How does a binder grip a helical surface where aromatic and aliphatic side chains lie among charged ones? Burying nonpolar groups is generally favorable, but stripping water from a charge is costly unless it finds a partner. That is the problem posed by our target, a histidine kinase from Eubacteriales, possibly a single domain of it.

Target sequence: MREDKSMLETLEQWGCETEKTMERFLDDKEFYQECYDLFIGGEGLEHLKCELDEGRITDAFVNAHGMKGTASNLGLVPIANILSKIVEPLRAGKTDGVMEQYDQLCEIWKKYATLCKNN

Starting nanobody (VHH): QVQLQESGGGLVQAGGSLRLSCAASGTIPNIFNMGWYRQAPGKEREFVATIIGDRWKKYADSVKGRFTISRDNAKNTVYLQMNSLKPEDTAVYYCAVASGLSFGRFAKYDYWGQGTQVTVSS

A model of the two together, with the target as the first chain:
Amino acid sequence: MREDKSMLETLEQWGCETEKTMERFLDDKEFYQECYDLFIGGEGLEHLKCELDEGRITDAFVNAHGMKGTASNLGLVPIANILSKIVEPLRAGKTDGVMEQYDQLCEIWKKYATLCKNN
Amino acid sequence: QVQLQESGGGLVQAGGSLRLSCAASGTIPNIFNMGWYRQAPGKEREFVATIIGDRWKKYADSVKGRFTISRDNAKNTVYLQMNSLKPEDTAVYYCAVASGLSFGRFAKYDYWGQGTQVTVSS
């Protein structure tokens, strides 16, 4: 019988930081899961796309920067790395390469969504 | 674009209680940190309380034990129960929402309400 991997074991296999992250969350796995679900299961990607499509660069920067900080605090290193490549052009008021990174973010997000409680 | 609407302020006698509410509406991508700040006349805006999710709460020393922050995530609403009010609590109270998850004293709040007046008379 195959044992299911824990969320944290899966995140580690994906290159995420879990030890310091759980220390930050006081080893409260339920609270970690709540924040994870709010982030991954939320509408951040959809709002970022709208802001980019509408040319609202300052709003997009604020959103992407907040998402990067959230990803970092959740230990989601691969997501934070992609978000860095979105945040830096937007900080300079530019969109070169941002939609390419956004598409990569959407692809990785599908994988991370499988760990949300209740999907 | 996020809109914040505070309610529940007013005039109360010292020792009394008030409950503030703040509903967040509009485009709200990631609401982790919600908080309350206050500003008395002639003073700088100061931190009162913050909540992350349902259970991570932090309070200013001046209100700890008297104020309780809570939230209803389904309604994107944060509350501040203020008990044992003192004249020193007189201020305009502001609701704040962050665009991302943040810990510690460097929590960044991107959206602010218009404020609600709390006046505590002796």

Every structure here is computed, and every verdict on binding comes from assessing those modelled interfaces, with nothing measured. Numbering runs sequentially along each chain, without an antibody scheme. Each step makes a substitution in the reference, the best design so far, and is judged against it.

## Step 1: binder position 56

Q: What happens with arginine in place of Trp56, in CDR2?

A: A loss is predicted. Trp56 rests against the target's Phe31, whereas the arginine variant cannot be placed with confidence. A flexible, charged chain is probably a poor replacement for a broad aromatic face.

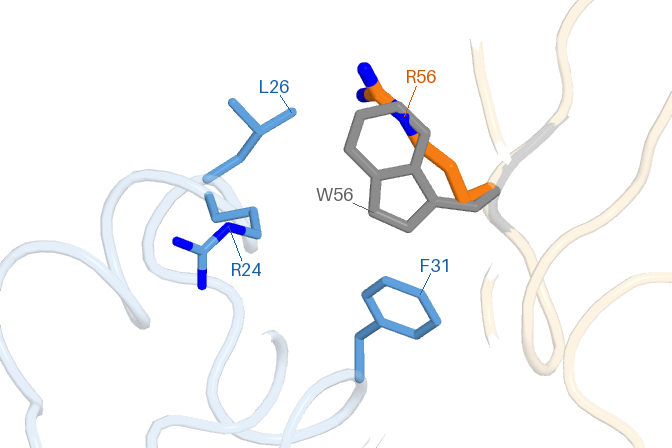
Trp56 (gray) and its arginine replacement (orange), overlaid on the earlier pose, near target Arg24, Leu26 and Phe31 (blue). Throughout, dashed lines are the polar contacts of just the one model drawn; the text goes by what most predictions agree on, which may be fewer bonds.

## Step 2: binder position 32

Q: And proline in place of Phe32, in CDR1?

A: The predicted loss is large. Phe32 nestles among the target's Cys35, Leu38, Phe39 and Thr70; with proline, no reliable pose emerges. Proline likely falls short of this mostly nonpolar patch and may also distort the loop.

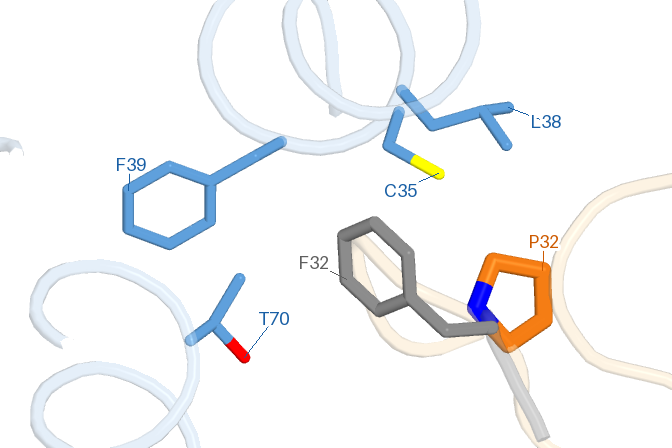
Proline replacing Phe32, overlaid on the earlier pose, with target Cys35, Leu38, Phe39 and Thr70.

## Step 3: binder position 30

Q: How does arginine fare in place of Asn30, also in CDR1?

A: It brings a large predicted loss. Asn30 only brushes the target's Leu38, Phe39, Gly44, Asn63 and Met67, and the variant's placement is uncertain. Light contact need not mean spare room: arginine may be too long, or too charged, for these surroundings.

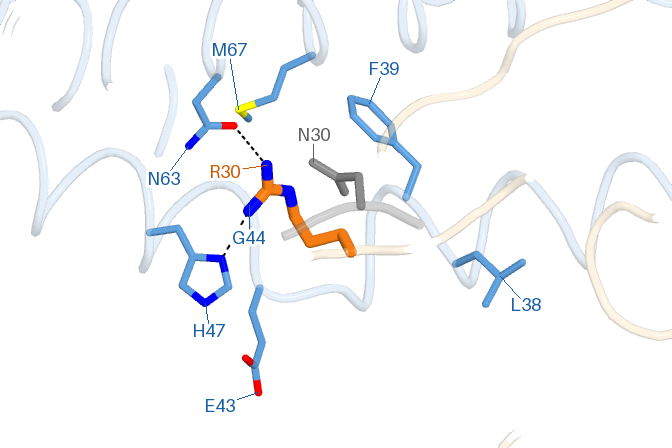
Arginine replacing Asn30, with nearby target residues including Leu38, Phe39, Asn63 and Met67.

## Step 4: binder position 103

Q: What of leucine in place of Phe103, in CDR3?

A: The model predicts a loss. Phe103 lies against the target's Arg24, Phe25 and Asn73, while leucine leaves the pose unresolved. Being nonpolar seems insufficient here, where a flat ring may fit better.

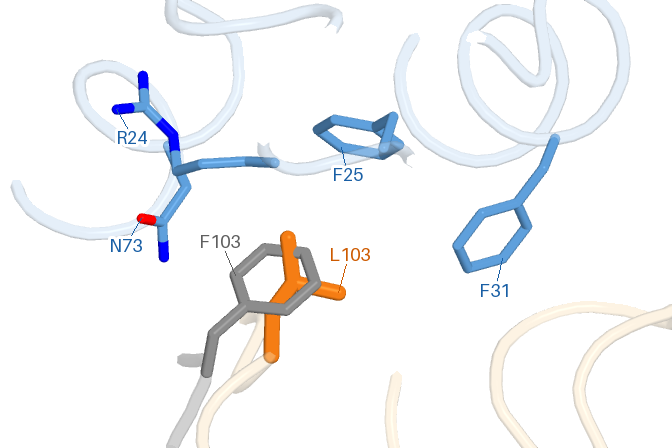
Leucine replacing Phe103, with target Arg24, Phe25, Phe31 and Asn73.

## Step 5: binder position 32

Q: What does tyrosine do in place of Phe32?

A: It gives a predicted loss, milder than proline's. The ring remains, but no dependable pose preserves its packing on target Cys35, Leu38, Phe39 and Thr70. The added hydroxyl may crowd the patch or be buried without a partner.

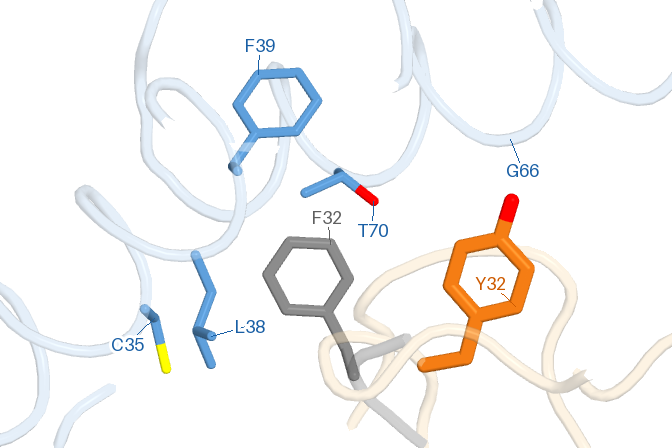
Tyrosine replacing Phe32, with target Cys35, Leu38, Phe39, Gly66 and Thr70.

## Step 6: binder position 103

Q: And tyrosine in place of Phe103?

A: Here the predicted loss is large, exceeding leucine's. The pose becomes doubtful, so we cannot locate the hydroxyl. The niche by target Arg24, Phe25 and Asn73 apparently tolerates a longer, polar-tipped ring less than a smaller hydrocarbon.

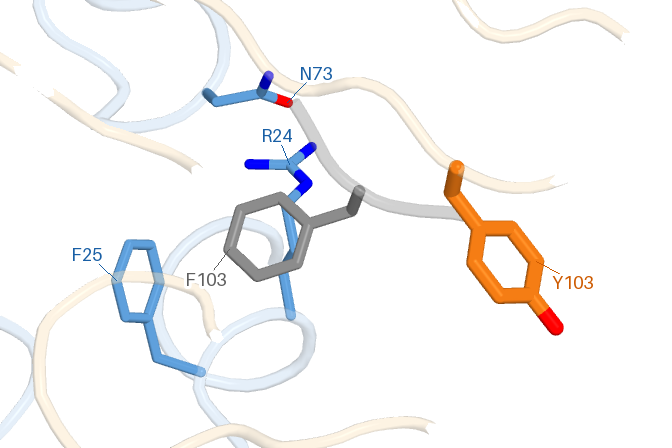
Tyrosine replacing Phe103, overlaid on the earlier pose, with target Arg24, Phe25 and Asn73.

## Step 7: binder position 53

Q: What follows from leucine in place of Gly53, in CDR2?

A: A large predicted gain, and this variant becomes the reference. Glycine merely grazes the target's Glu34; leucine packs against Phe31, Glu34 and Cys35, probably filling vacant space. Nearby, the binder's Arg55 gains a salt bridge to Glu34, while its Asp54 gives up a backbone hydrogen bond to that residue.

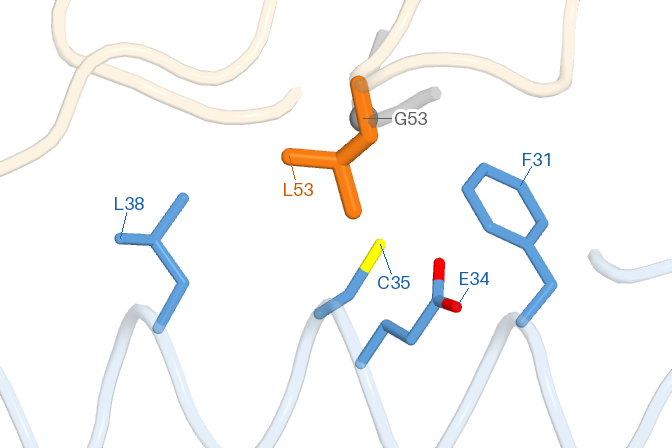
Leucine replacing Gly53, with target Phe31, Glu34, Cys35 and Leu38.

## Step 8: binder position 29

Q: How about arginine in place of Pro29, in CDR1?

A: The result is a predicted gain, so Arg29 joins Leu53 in the reference. Proline leans on the target's His47, whereas arginine forms a salt bridge with its Glu43. Unlike position 30, this spot seems to offer a long cation a reachable partner.

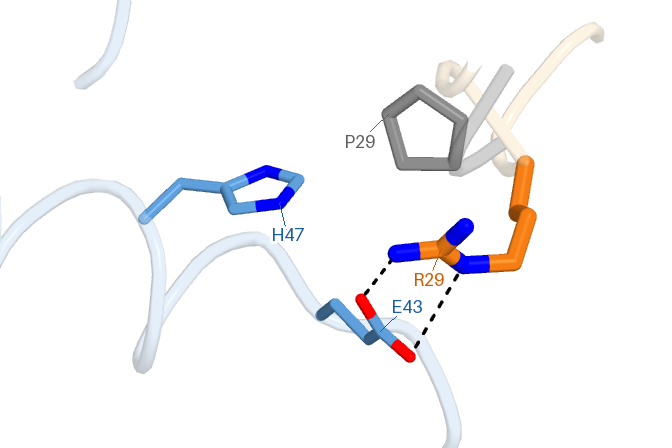
Arginine replacing Pro29, the old binder overlaid on the new pose, with target Glu43 and His47.

## Step 9: binder position 29

Q: Suppose we put glutamate in place of Arg29?

A: A large loss is predicted. Glutamate cannot keep the salt bridge to target Glu43, and no trustworthy pose is found. Repulsion between the acids is a plausible cause.

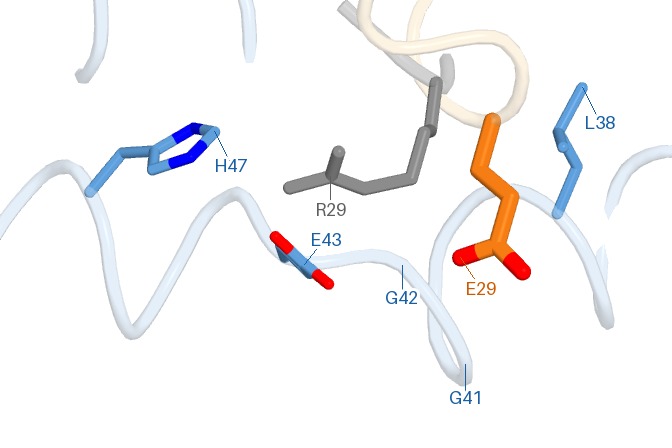
Glutamate replacing Arg29, overlaid on the earlier pose, with target Leu38, Gly42, Glu43 and His47.

## Step 10: binder position 28

Q: What comes of threonine in place of Ile28, in CDR1?

A: The prediction is essentially unchanged, and the reference keeps isoleucine. Neither side chain touches the target consistently, which may explain the indifference. The binder's Leu101 picks up contact with target Phe25, without evident benefit.

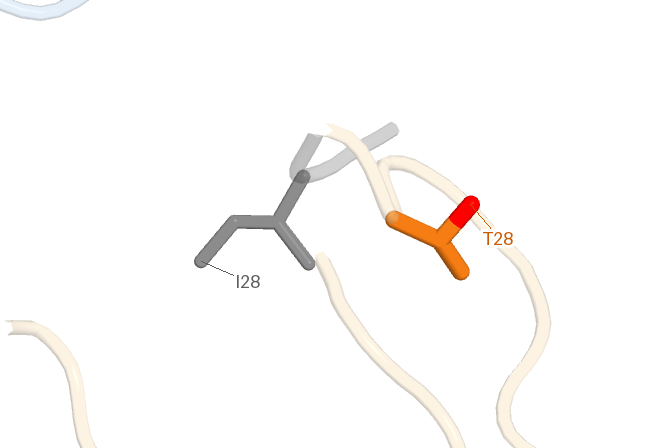
Threonine replacing Ile28, the old binder overlaid on the new pose, with no target residue close enough to draw.

## Step 11: binder position 103

Q: With Leu53 and Arg29 present, how does tyrosine fare in place of Phe103?

A: Again there is a large predicted loss. Phe103 now meets the target's Phe31 as well as Arg24, Phe25 and Asn73, yet tyrosine still yields no credible pose. Gains elsewhere do not appear to make room for the hydroxyl.

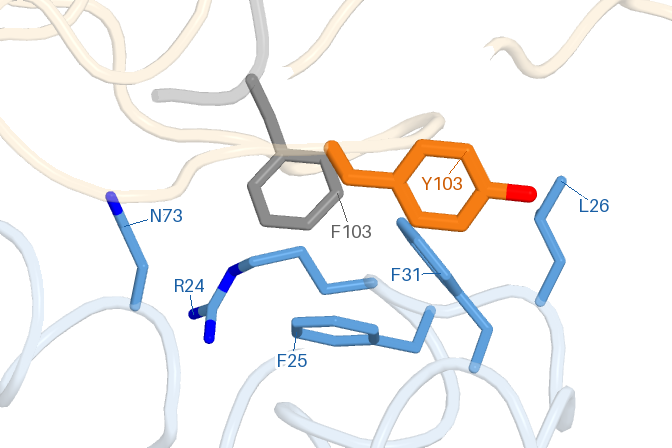
Tyrosine replacing Phe103, with target Arg24, Phe25, Leu26, Phe31 and Asn73.

## Step 12: binder position 55

Q: What about serine in place of Arg55, in CDR2?

A: The substitution causes a large predicted loss. Arg55 forms salt bridges with the target's Asp28 and Glu34 while lying against Phe31. Serine, whose variant has no settled pose, presumably lacks both the charge and the reach.

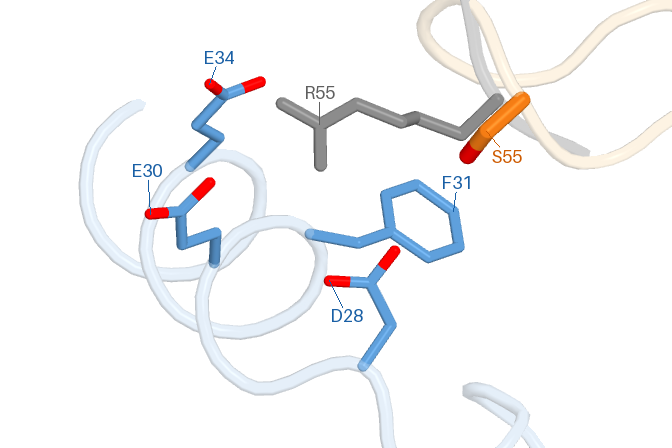
Serine replacing Arg55, overlaid on the earlier pose, with target Asp28, Glu30, Phe31 and Glu34.

## Step 13: binder position 53

Q: What is the effect of asparagine in place of Leu53?

A: We see a large predicted loss. Leucine's packing on target Phe31, Glu34 and Cys35 gives way to an uncertain pose. Asparagine is similar in shape but polar, which suggests that this space rewards nonpolar bulk specifically.

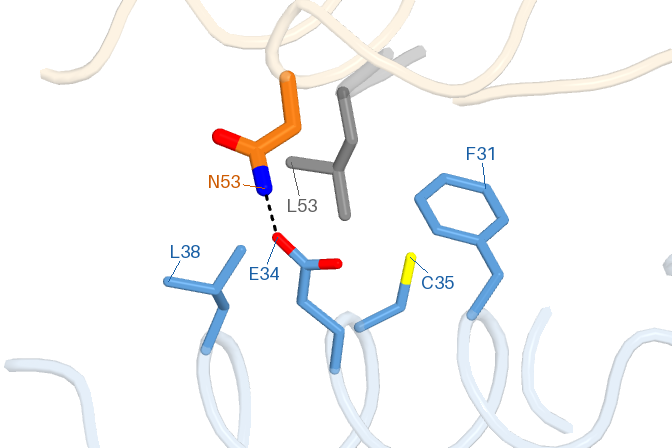
Asparagine replacing Leu53, with target Phe31, Glu34, Cys35 and Leu38.

## Step 14: binder position 55

Q: And glycine in place of Arg55?

A: This too is a large predicted loss, with the binder's position left in doubt. No side chain remains to pair with target Asp28 and Glu34 or cover Phe31. Since serine fares similarly, the missing arginine is a likelier cause than glycine's flexibility.

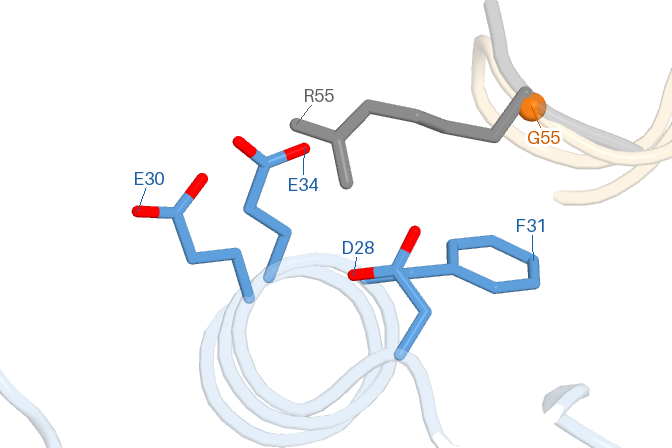
Glycine replacing Arg55, overlaid on the earlier pose, with target Asp28, Glu30, Phe31 and Glu34.

## Step 15: binder position 103

Q: Where does glutamate in place of Phe103 leave us?

A: With a large predicted loss. One might expect pairing with the target's Arg24, but no convincing pose appears. Losing the ring and setting a charge beside target Phe25 and Phe31 probably outweighs any attraction.

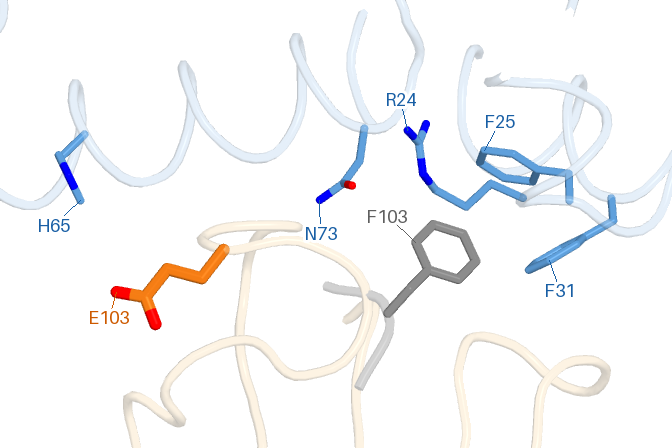
Glutamate replacing Phe103, with target Arg24, Phe25, Phe31, His65 and Asn73.

## Step 16: binder position 100

Q: What happens with threonine in place of Gly100, in CDR3?

A: A gain is predicted, and Thr100 enters the reference. Glycine only skims the target's Thr70, while threonine packs against its Gly66. A glycine in a helix leaves a shallow hollow that a small branched side chain may suit; threonine may also steady the loop.

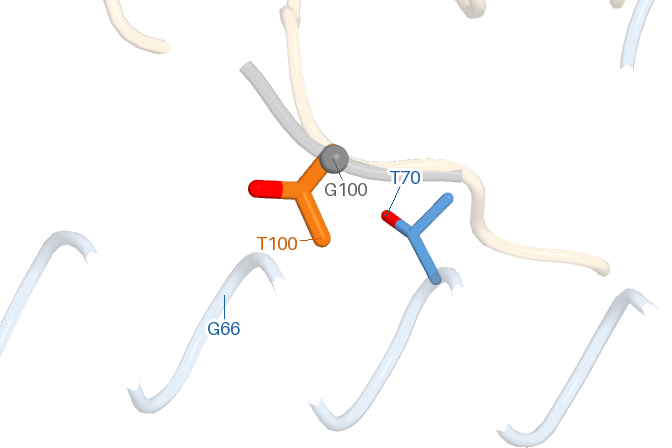
Threonine replacing Gly100, with target Gly66 and Thr70.

## Step 17: binder position 55

Q: With Thr100 present, what does serine do in place of Arg55?

A: The predicted loss is large once more, and the pose is unreliable. The added CDR3 packing apparently cannot compensate for arginine's hold on target Asp28, Glu34 and Phe31.

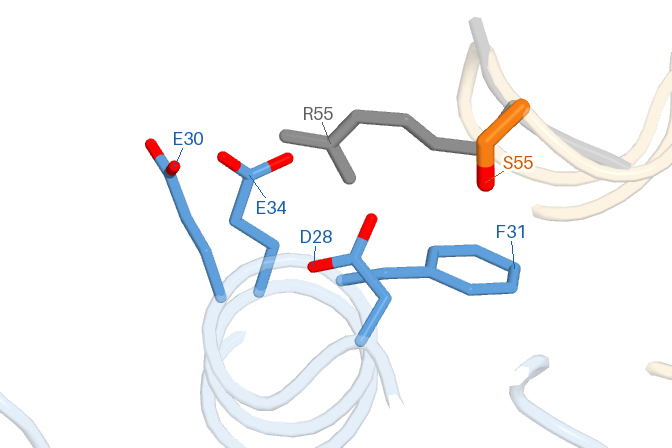
Serine replacing Arg55, overlaid on the earlier pose, with target Asp28, Glu30, Phe31 and Glu34.

## What the predictions favor

The best design overall carries Arg29, Leu53 and Thr100. It shows a large predicted gain over the start, with a confidently modelled interface.

Final sequence: QVQLQESGGGLVQAGGSLRLSCAASGTIRNIFNMGWYRQAPGKEREFVATIILDRWKKYADSVKGRFTISRDNAKNTVYLQMNSLKPEDTAVYYCAVASTLSFGRFAKYDYWGQGTQVTVSS

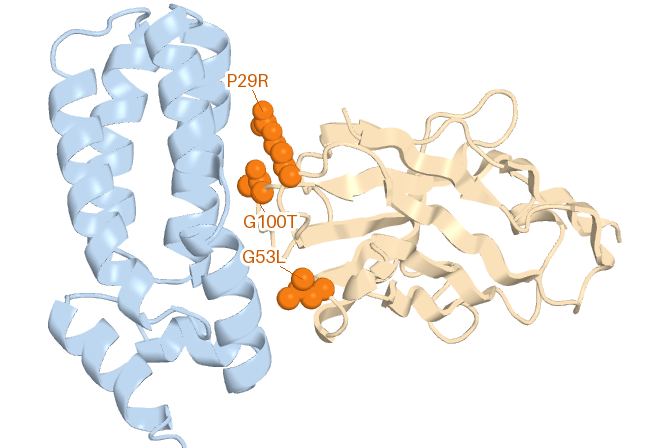
The final complex, with the target pale blue, the binder pale orange and the substituted side chains as orange spheres.

The predictions favor close nonpolar packing. The binder's Phe32 covers the target's Cys35, Leu38, Phe39 and Thr70, and its Phe103 fits against Arg24, Phe25, Phe31 and Asn73; both positions prefer phenylalanine to every alternative tried. The binder's Ile52, Leu53 and Trp56 gather around target Phe31, with nonpolar bulk favored at 53 and the aromatic ring at 56. The binder's Leu101, never varied, packs on target Thr70, Asn73 and Leu74 and makes backbone hydrogen bonds to Thr70 and Asn73. Next door, a compact threonine at 100 suits target Gly66.

Positive charge is favored where it finds partners. The binder's Arg55 pairs with target Asp28 and Glu34. Its Arg29 also helps, though the partner is less certain: in the final model it packs against and hydrogen-bonds to target His47, rather than bridging to Glu43.

The computed results argue against tyrosine at 32 or 103, proline at 32, leucine at 103, asparagine at 53, glutamate at 29 or 103, arginine at 30 or 56, and shortening Arg55. Both the lightly touching glycines tested reward a larger side chain, so look for such gaps while preserving the aromatic contacts around them.